The starting design was a 63-residue minibinder with three helices, set against a PIN domain-containing protein from Bacteroidota. All structures and effects on binding described here came from prediction, not from laboratory measurement.

Target sequence: MKDREIKVIFDTNVWISFLIGKSLSKLKHLISNGVVKIVTTDQLLLEIKKVSQREKLKKYFPPDSVNDLIDLLESIAVKVEISPTHFVSRDPKDNFLLDLIDYAKADFLVTGDKDLLELNPFKTAQIVTPSTFASVLERY

Starting binder sequence: SLYSDDELVAMFIEANGGDDSEEAPAKHIAEMRQQIRELLDEYFKKNGPAAKKKALAKKAKRQ

Structure prediction before any mutation:
């Protein structure tokens, strides 16, 4: 019996925290078994690269390791093209995540951003913290 | 943003048991790359040659 995949967006800082916390292995089985489908877009991938190149962070994220993460996402995620259609968040940089929810019909946006969290729910998605999402995953 | 750069660095040190040596980043990088490799290996094992072929084509296009 196969349930529909849950489509999940992790924001930039959540990806960075997964790498720092060495917690990608927690998602391995859920992704490979088709329970979780990662959704991303080019702007999010560019943001990951930009954050990893910040002066204080770059010794933890040499280009080869960042490219490995990008290759992973290109291999396993659904990459969705988006256009600006939402201006609800007060931070313009975050509106693309709302567009991504809408274009991909995502089930979750996982973030620590309080401006985004206060919009929960948005369209098809619950907007939740990483800790709340971990609790959700225990049911699957 | 959830964390400042200083907070992310502190999280790194804590995640590695307080190891702030010059060698700690290299150890962390190796572990991170191994986790990525293991995830990809399991994904391709379960999703078959078609998923791998699609991923290789995407990678070639990026280069």
């Amino acid at each position: 019996m196969k349930d529909r995949e849950i489509k999940v967006i992790f924001d930039t800082n959540v990806w960075i925290s997964f790498l720092i916390g060495k917690s990608l292995s927690k998602l391995k089985h859920l992704i490979s078994n088709g329970v979780v489908k990662i959704v991303t877009t080019d702007q999010l991938l560019l943001e990951i690269k930009k954050v990893s190149q910040r002066e204080k962070l770059k010794k933890y994220f040499p280009p080869d390791s960042v490219n490995d993460l990008i290759d992973l996402l290109e291999s396993i995620a659904v990459k969705v093209e988006i256009s600006p259609t939402h201006f609800v968040s007060r931070d313009p940089k975050d509106n693309f995540l709302l567009d991504l929810i809408d274009y991909a019909k995502a089930d979750f946006l996982v973030t620590g951003d309080k401006d985004l969290l206060e919009l929960n729910p948005f369209k098809t998605a619950q907007i939740v913290t990483p800790s709340t999402f971990a609790s959700v995953l225990e049911r699957y | 943003s959830l964390y400042s750069d200083d907070e992310l660095v502190a999280m790194f040190i804590e995640a590695n048991g307080g190891d702030d040596s010059e060698e700690a980043p290299a150890k962390h990088i190796a572990e991170m790359r191994q986790q990525i490799r293991e995830l990809l290996d399991e994904y391709f094992k379960k999703n078959g040659p078609a998923a791998k072929k699609k991923a290789l084509a995407k990678k070639a296009k990026r280069q």

The binder's first helix lay against target Ile16, Ile20, Leu57 and Tyr60, with binder Asp5 and Asp6 forming salt bridges to target Arg54 and Lys56. The second helix placed Ile36, Leu39, Leu40 and Tyr43 along a hydrophobic stretch that included target Ile31, Leu72 and Ile76. The third helix and the tail brought basic side chains up to target Asp71 and Glu74. Each step was compared with the working design, meaning the best design found up to that point.

Step 1 changed binder Ala55 to Phe, and predicted affinity held. In the third helix, the alanine had rested on target Ser75, whereas the ring lay against target Asp71. The larger side chain seemed to trade one surface contact for another, and it was not kept.

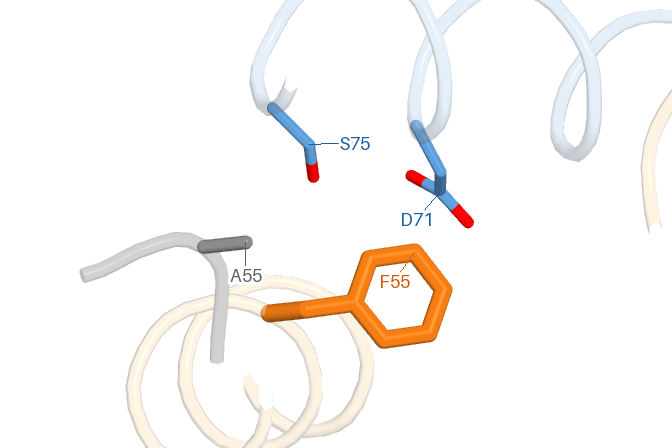
Binder Ala55 to Phe beside target Asp71 and Ser75, with the old side chain in gray, the new one in orange and target residues in blue. Dashes in these pictures mark polar contacts in a single prediction; the discussion ignores those that don't recur across predictions.

With binder Leu39 changed to Phe in step 2, computed affinity stayed where it was. This second-helix position retained target Lys28, Ile31 and Leu72 and also reached Ile76, but binder Glu42 and Asn47 lost hydrogen bonds. Gains and losses may have cancelled, and leucine stayed.

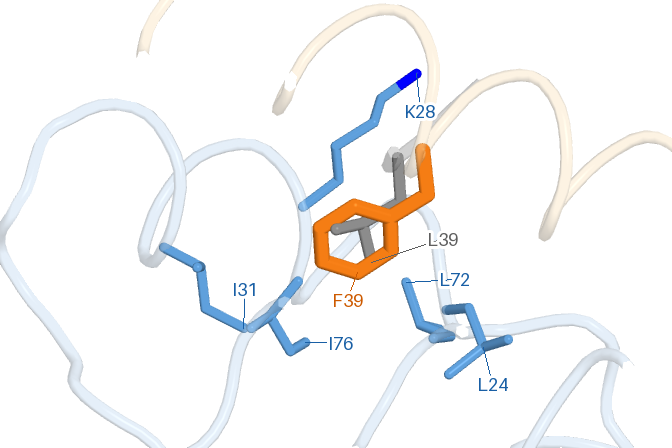
Binder Leu39 to Phe among target Leu24, Lys28, Ile31, Leu72 and Ile76.

Given Glu38 to Asp in step 3, the binder was expected to bind no differently. Both acids only grazed target Lys28 from the second helix, so shortening the side chain probably had little to disturb. The substitution was dropped.

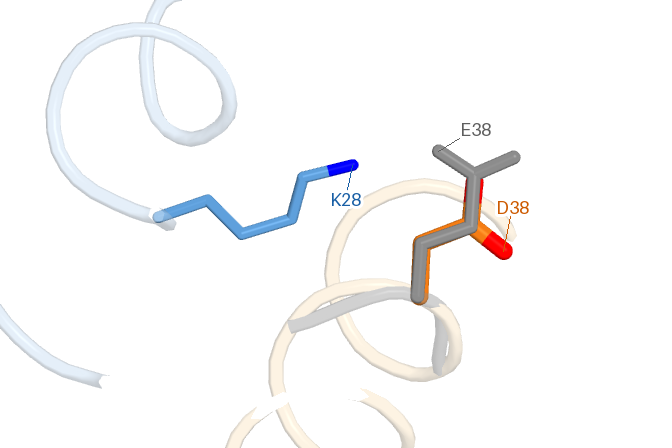
Binder Glu38 to Asp near target Lys28.

Step 4 combined binder Leu8 to Ile, Val9 to Ala and Ala55 to Leu, and modelling suggested unchanged binding. In the first helix, Ile8 kept target Ile16 and Leu57 while exchanging Ile20 for Phe61, and Ala9 still reached target Tyr60. Binder Leu55 moved from target Ser75 to Asp71, as phenylalanine had. Packing appeared to be merely rearranged, and none of these was retained.

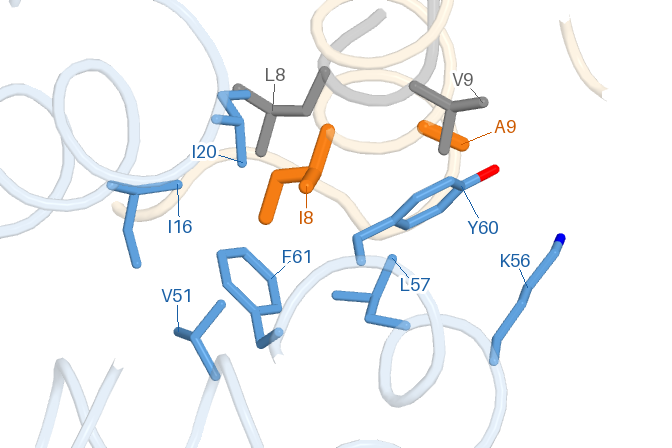
Binder Leu8 to Ile and Val9 to Ala, with target residues including Ile16, Ile20, Leu57, Tyr60 and Phe61.

In step 5, the predicted affinity of the binder's Leu2 to Ser variant came out even with the working design. Either side chain touched target Gly112 from the binder's opening loop, which suggested that leucine's hydrophobic bulk added little in this pose. Leu2 remained.

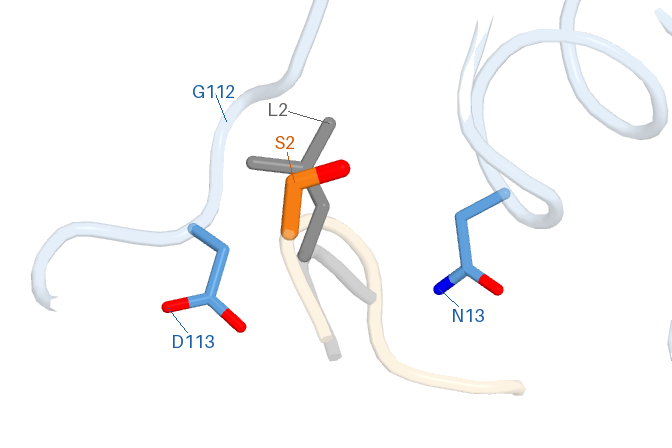
Binder Leu2 to Ser near target Asn13, Gly112 and Asp113.

Following Leu8 to Glu, Pro25 to Ser and Lys59 to Arg in step 6, the binder was predicted to bind as strongly as before. Glu8 kept target Ile20 and Leu57 but lost Ile16. Ser25 only brushed target Tyr60, where proline had leaned on both that ring and target Lys59. Arg59 preserved the positive charge and the salt bridge to target Asp71. New contacts elsewhere may have offset the thinner packing, and the set was discarded.

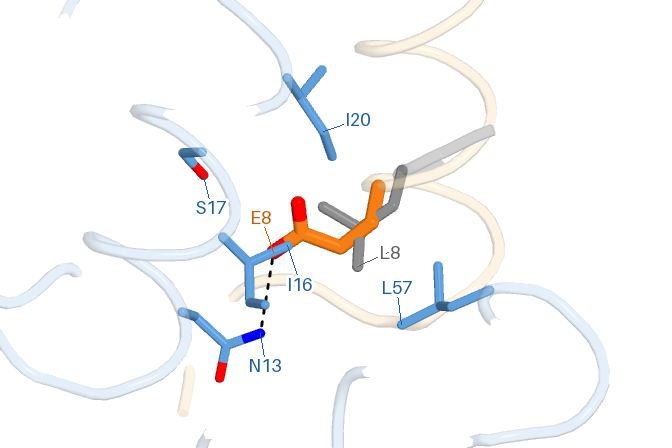
Binder Leu8 to Glu among target Asn13, Ile16, Ser17, Ile20 and Leu57.

Step 7 changed binder Arg33 to Glu, Phe44 to Tyr and Lys59 to Glu, and as a result predicted affinity decreased. Arg33 and Lys59 had formed salt bridges with target Asp68 and Asp71, while Phe44 had hardly met target Ser75. The variant could not be placed reliably, so its contacts were unknown. Repulsion between the new glutamates and the target's aspartates was a plausible cause, though no single substitution could be blamed. All were rejected.

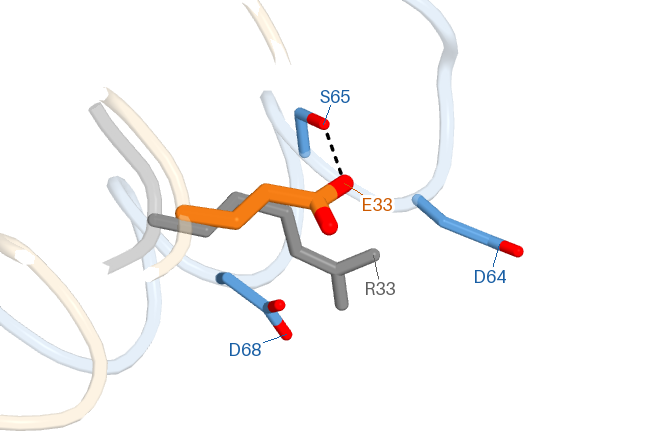
Binder Arg33 to Glu with target Asp64, Ser65 and Asp68.

With binder Pro25 changed to Ile in step 8, modelled affinity rose. Early in the second helix, proline had touched target Lys59 and Tyr60, and isoleucine touched only the tyrosine. Binder Phe12 gained contact with target Ile20 as binder His28 lost it. These contacts did not explain the gain, although isoleucine may have suited the helix or the tyrosine ring better. Ile25 entered the working design.

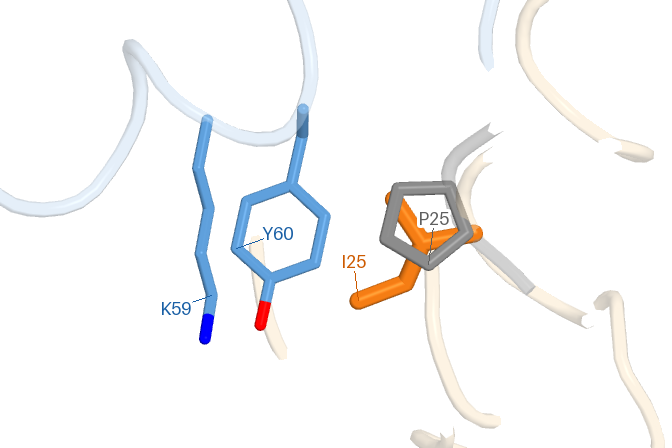
Binder Pro25 to Ile beside target Lys59 and Tyr60.

When step 9 gave the binder Leu8 to Gln, it was predicted to bind much as before. Glutamine kept leucine's contacts with target Ile16, Ile20 and Leu57, added Ser17, and hydrogen bonded to the backbone of target Asn13. The cost of burying a polar amide, or hydrogen bonds lost elsewhere, may have absorbed any benefit. It was not carried forward.

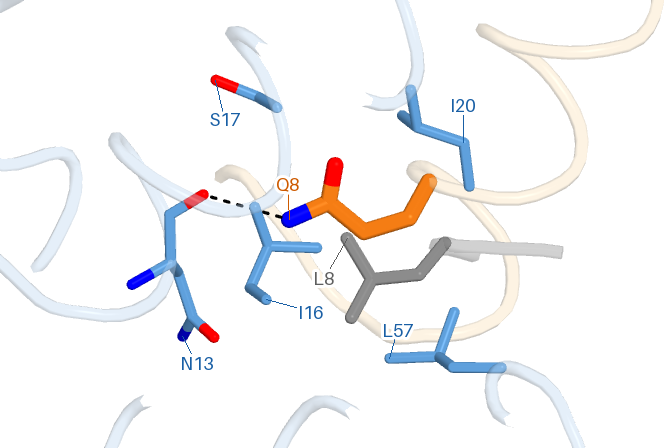
Binder Leu8 to Gln among target Asn13, Ile16, Ser17, Ile20 and Leu57.

Modelling binder Tyr43 to Gln in step 10 suggested far poorer binding. Both residues touched target Ile76 from late in the second helix, but nearby binder Leu39 lost target Ile31, and binder Glu42 no longer packed against target Ser32. The broad ring probably covered this hydrophobic patch and supported its neighbours in a way a flexible amide could not. Tyr43 stayed.

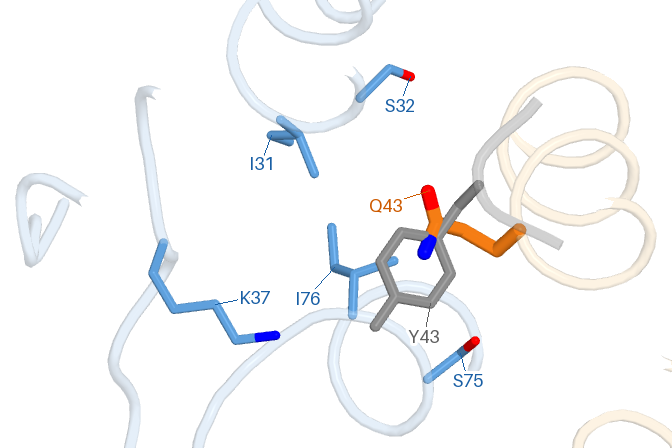
Binder Tyr43 to Gln with target Ile31, Ser32, Lys37, Ser75 and Ile76.

Step 11 repeated binder Leu39 to Phe, now alongside Ile25, and its computed affinity came out level with the working design. The ring added target Leu24 and Ile76 to leucine's contacts, while binder Gln35 and Glu42 lost hydrogen bonds. Again the site seemed to accept extra bulk without rewarding it, and leucine was kept.

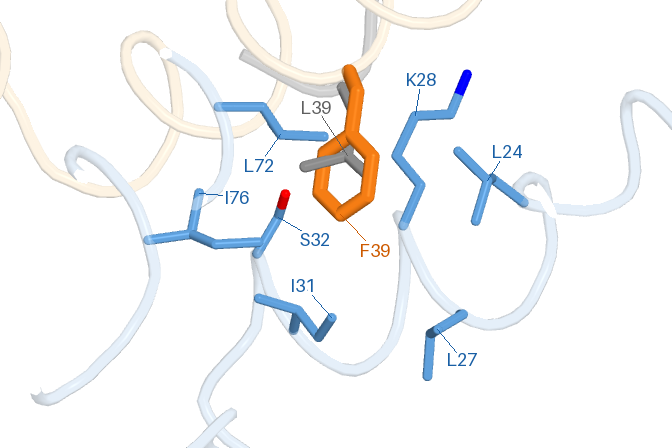
Binder Leu39 to Phe amid target residues including Leu24, Lys28, Ile31, Leu72 and Ile76.

Following Leu8 to Lys in step 12, the binder was predicted to bind more strongly. Lysine kept target Ile16 and Leu57 and hydrogen bonded to target Asn13. It gave up target Ile20, which binder Met11 and His28 picked up. Its long carbon stem probably stood in for leucine while its amine reached a polar partner, a combination that glutamine's shorter arm may have managed less well. Lys8 joined the working design.

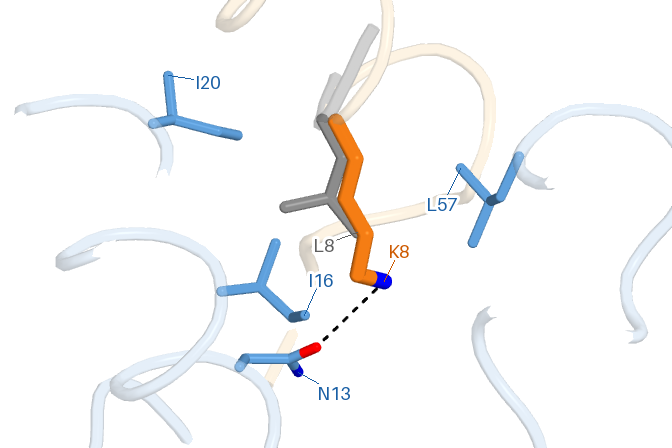
Binder Leu8 to Lys among target Asn13, Ile16, Ile20 and Leu57.

As a result of changing binder Asp6 to Leu in step 13, predicted affinity decreased sharply. Leucine still lay against target Lys56 but could not replace the aspartate's salt bridge. The binder shifted, and its Asp5 lost packing with target Arg54 and Lys56 and met target Asn13 instead. The charge pair had likely helped position the first helix, and Asp6 was retained.

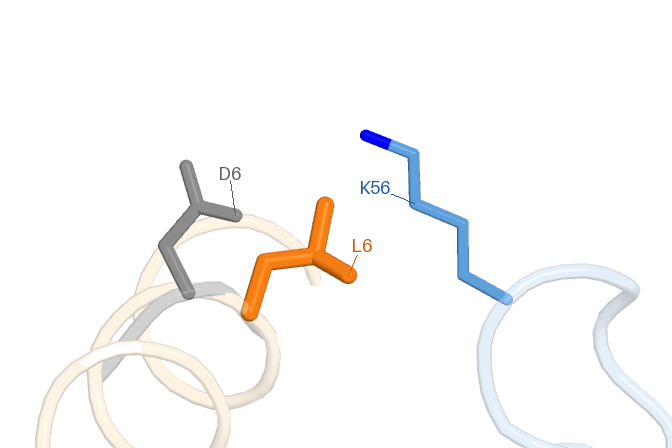
Binder Asp6 to Leu beside target Lys56, with the old binder laid onto the new pose.

With binder Lys8 to Trp, His28 to Gly and Lys46 to Val in step 14, computed affinity rose. Tryptophan lost lysine's hydrogen bond but kept target Ile16 and Leu57 and spread its packing to Thr12, Asn13, Val51 and Phe61. In the second helix, Gly28 gave up histidine's hydrogen bond and nearly all its contact with target Ile20. Val46 stayed on target Ser32 without the hydrogen bond to target Asn33. The indole's wide coverage was a likely source of the gain, but it was not tested alone. All three substitutions were carried forward.

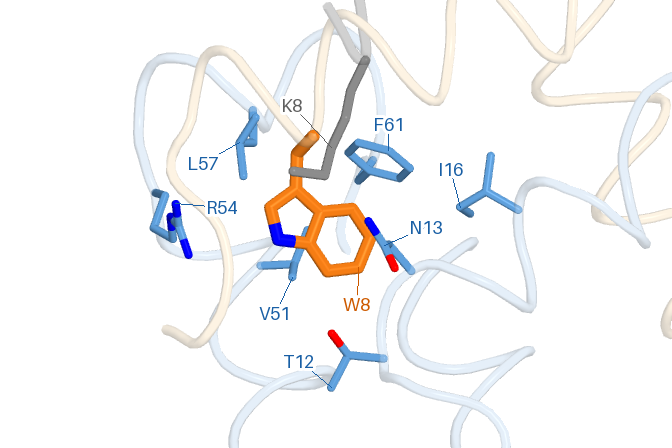
Binder Lys8 to Trp among target Thr12, Asn13, Ile16, Val51, Arg54, Leu57 and Phe61.

Given Leu39 to Phe, Lys45 to Arg and Ala55 to Phe in step 15, the binder was expected to bind no differently. Phe39 added only target Leu24, since leucine by now reached Ile76 too. Neither residue at binder position 45 made lasting contact, and Phe55 again exchanged target Ser75 for Asp71. This agreed with the earlier single phenylalanine substitutions, and the set was dropped.

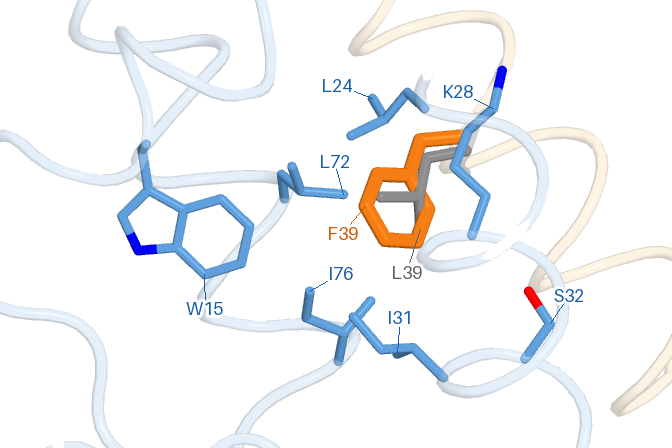
Binder Leu39 to Phe with target residues including Trp15, Leu24, Lys28, Ile31, Leu72 and Ile76.

In step 16, modelling binder Asn16 to Asp suggested poorer binding. The asparagine, in the first helix, had rested on target Ile20, which the aspartate scarcely reached. A charged group is costlier to shield from water than an amide, which may have made it a poor neighbour for isoleucine. Asn16 stayed.

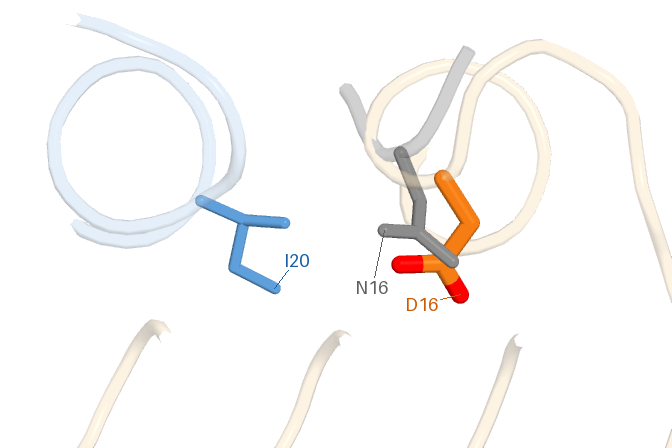
Binder Asn16 to Asp near target Ile20.

The best design overall came from step 14 and differed from the start by Leu8 to Trp, Pro25 to Ile, His28 to Gly and Lys46 to Val. It was predicted to bind far better than the starting design, with a confidently modelled interface.

Final binder sequence: SLYSDDEWVAMFIEANGGDDSEEAIAKGIAEMRQQIRELLDEYFKVNGPAAKKKALAKKAKRQ

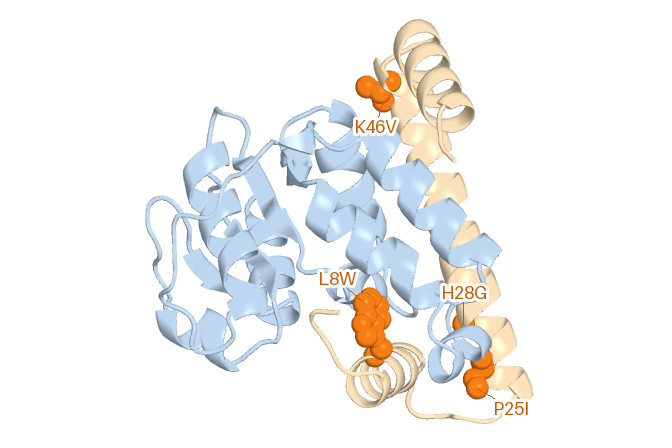
The final complex, with the target in pale blue, the binder in pale orange and the side chains that differ from the start as orange spheres.

Taken together, the predictions favored a binder with a long or broad side chain at position 8, able to pack against target Ile16 and Leu57 while reaching Asn13. Lysine helped on its own, and tryptophan belonged to the best combination. They also favored isoleucine at binder position 25 against target Tyr60, tyrosine at 43 over target Ile31 and Ile76, and an acid at 6 paired with target Lys56. Basic residues at binder positions 33 and 59 appeared to suit target Asp68 and Asp71, though that evidence came from combined substitutions. Extra bulk at binder positions 39 and 55 brought no predicted gain, despite new contacts. The changes to avoid, by these predictions, were above all removing the charge at binder position 6 or the ring at 43, and also placing acids beside target Ile20 or opposite the target's Asp68 and Asp71.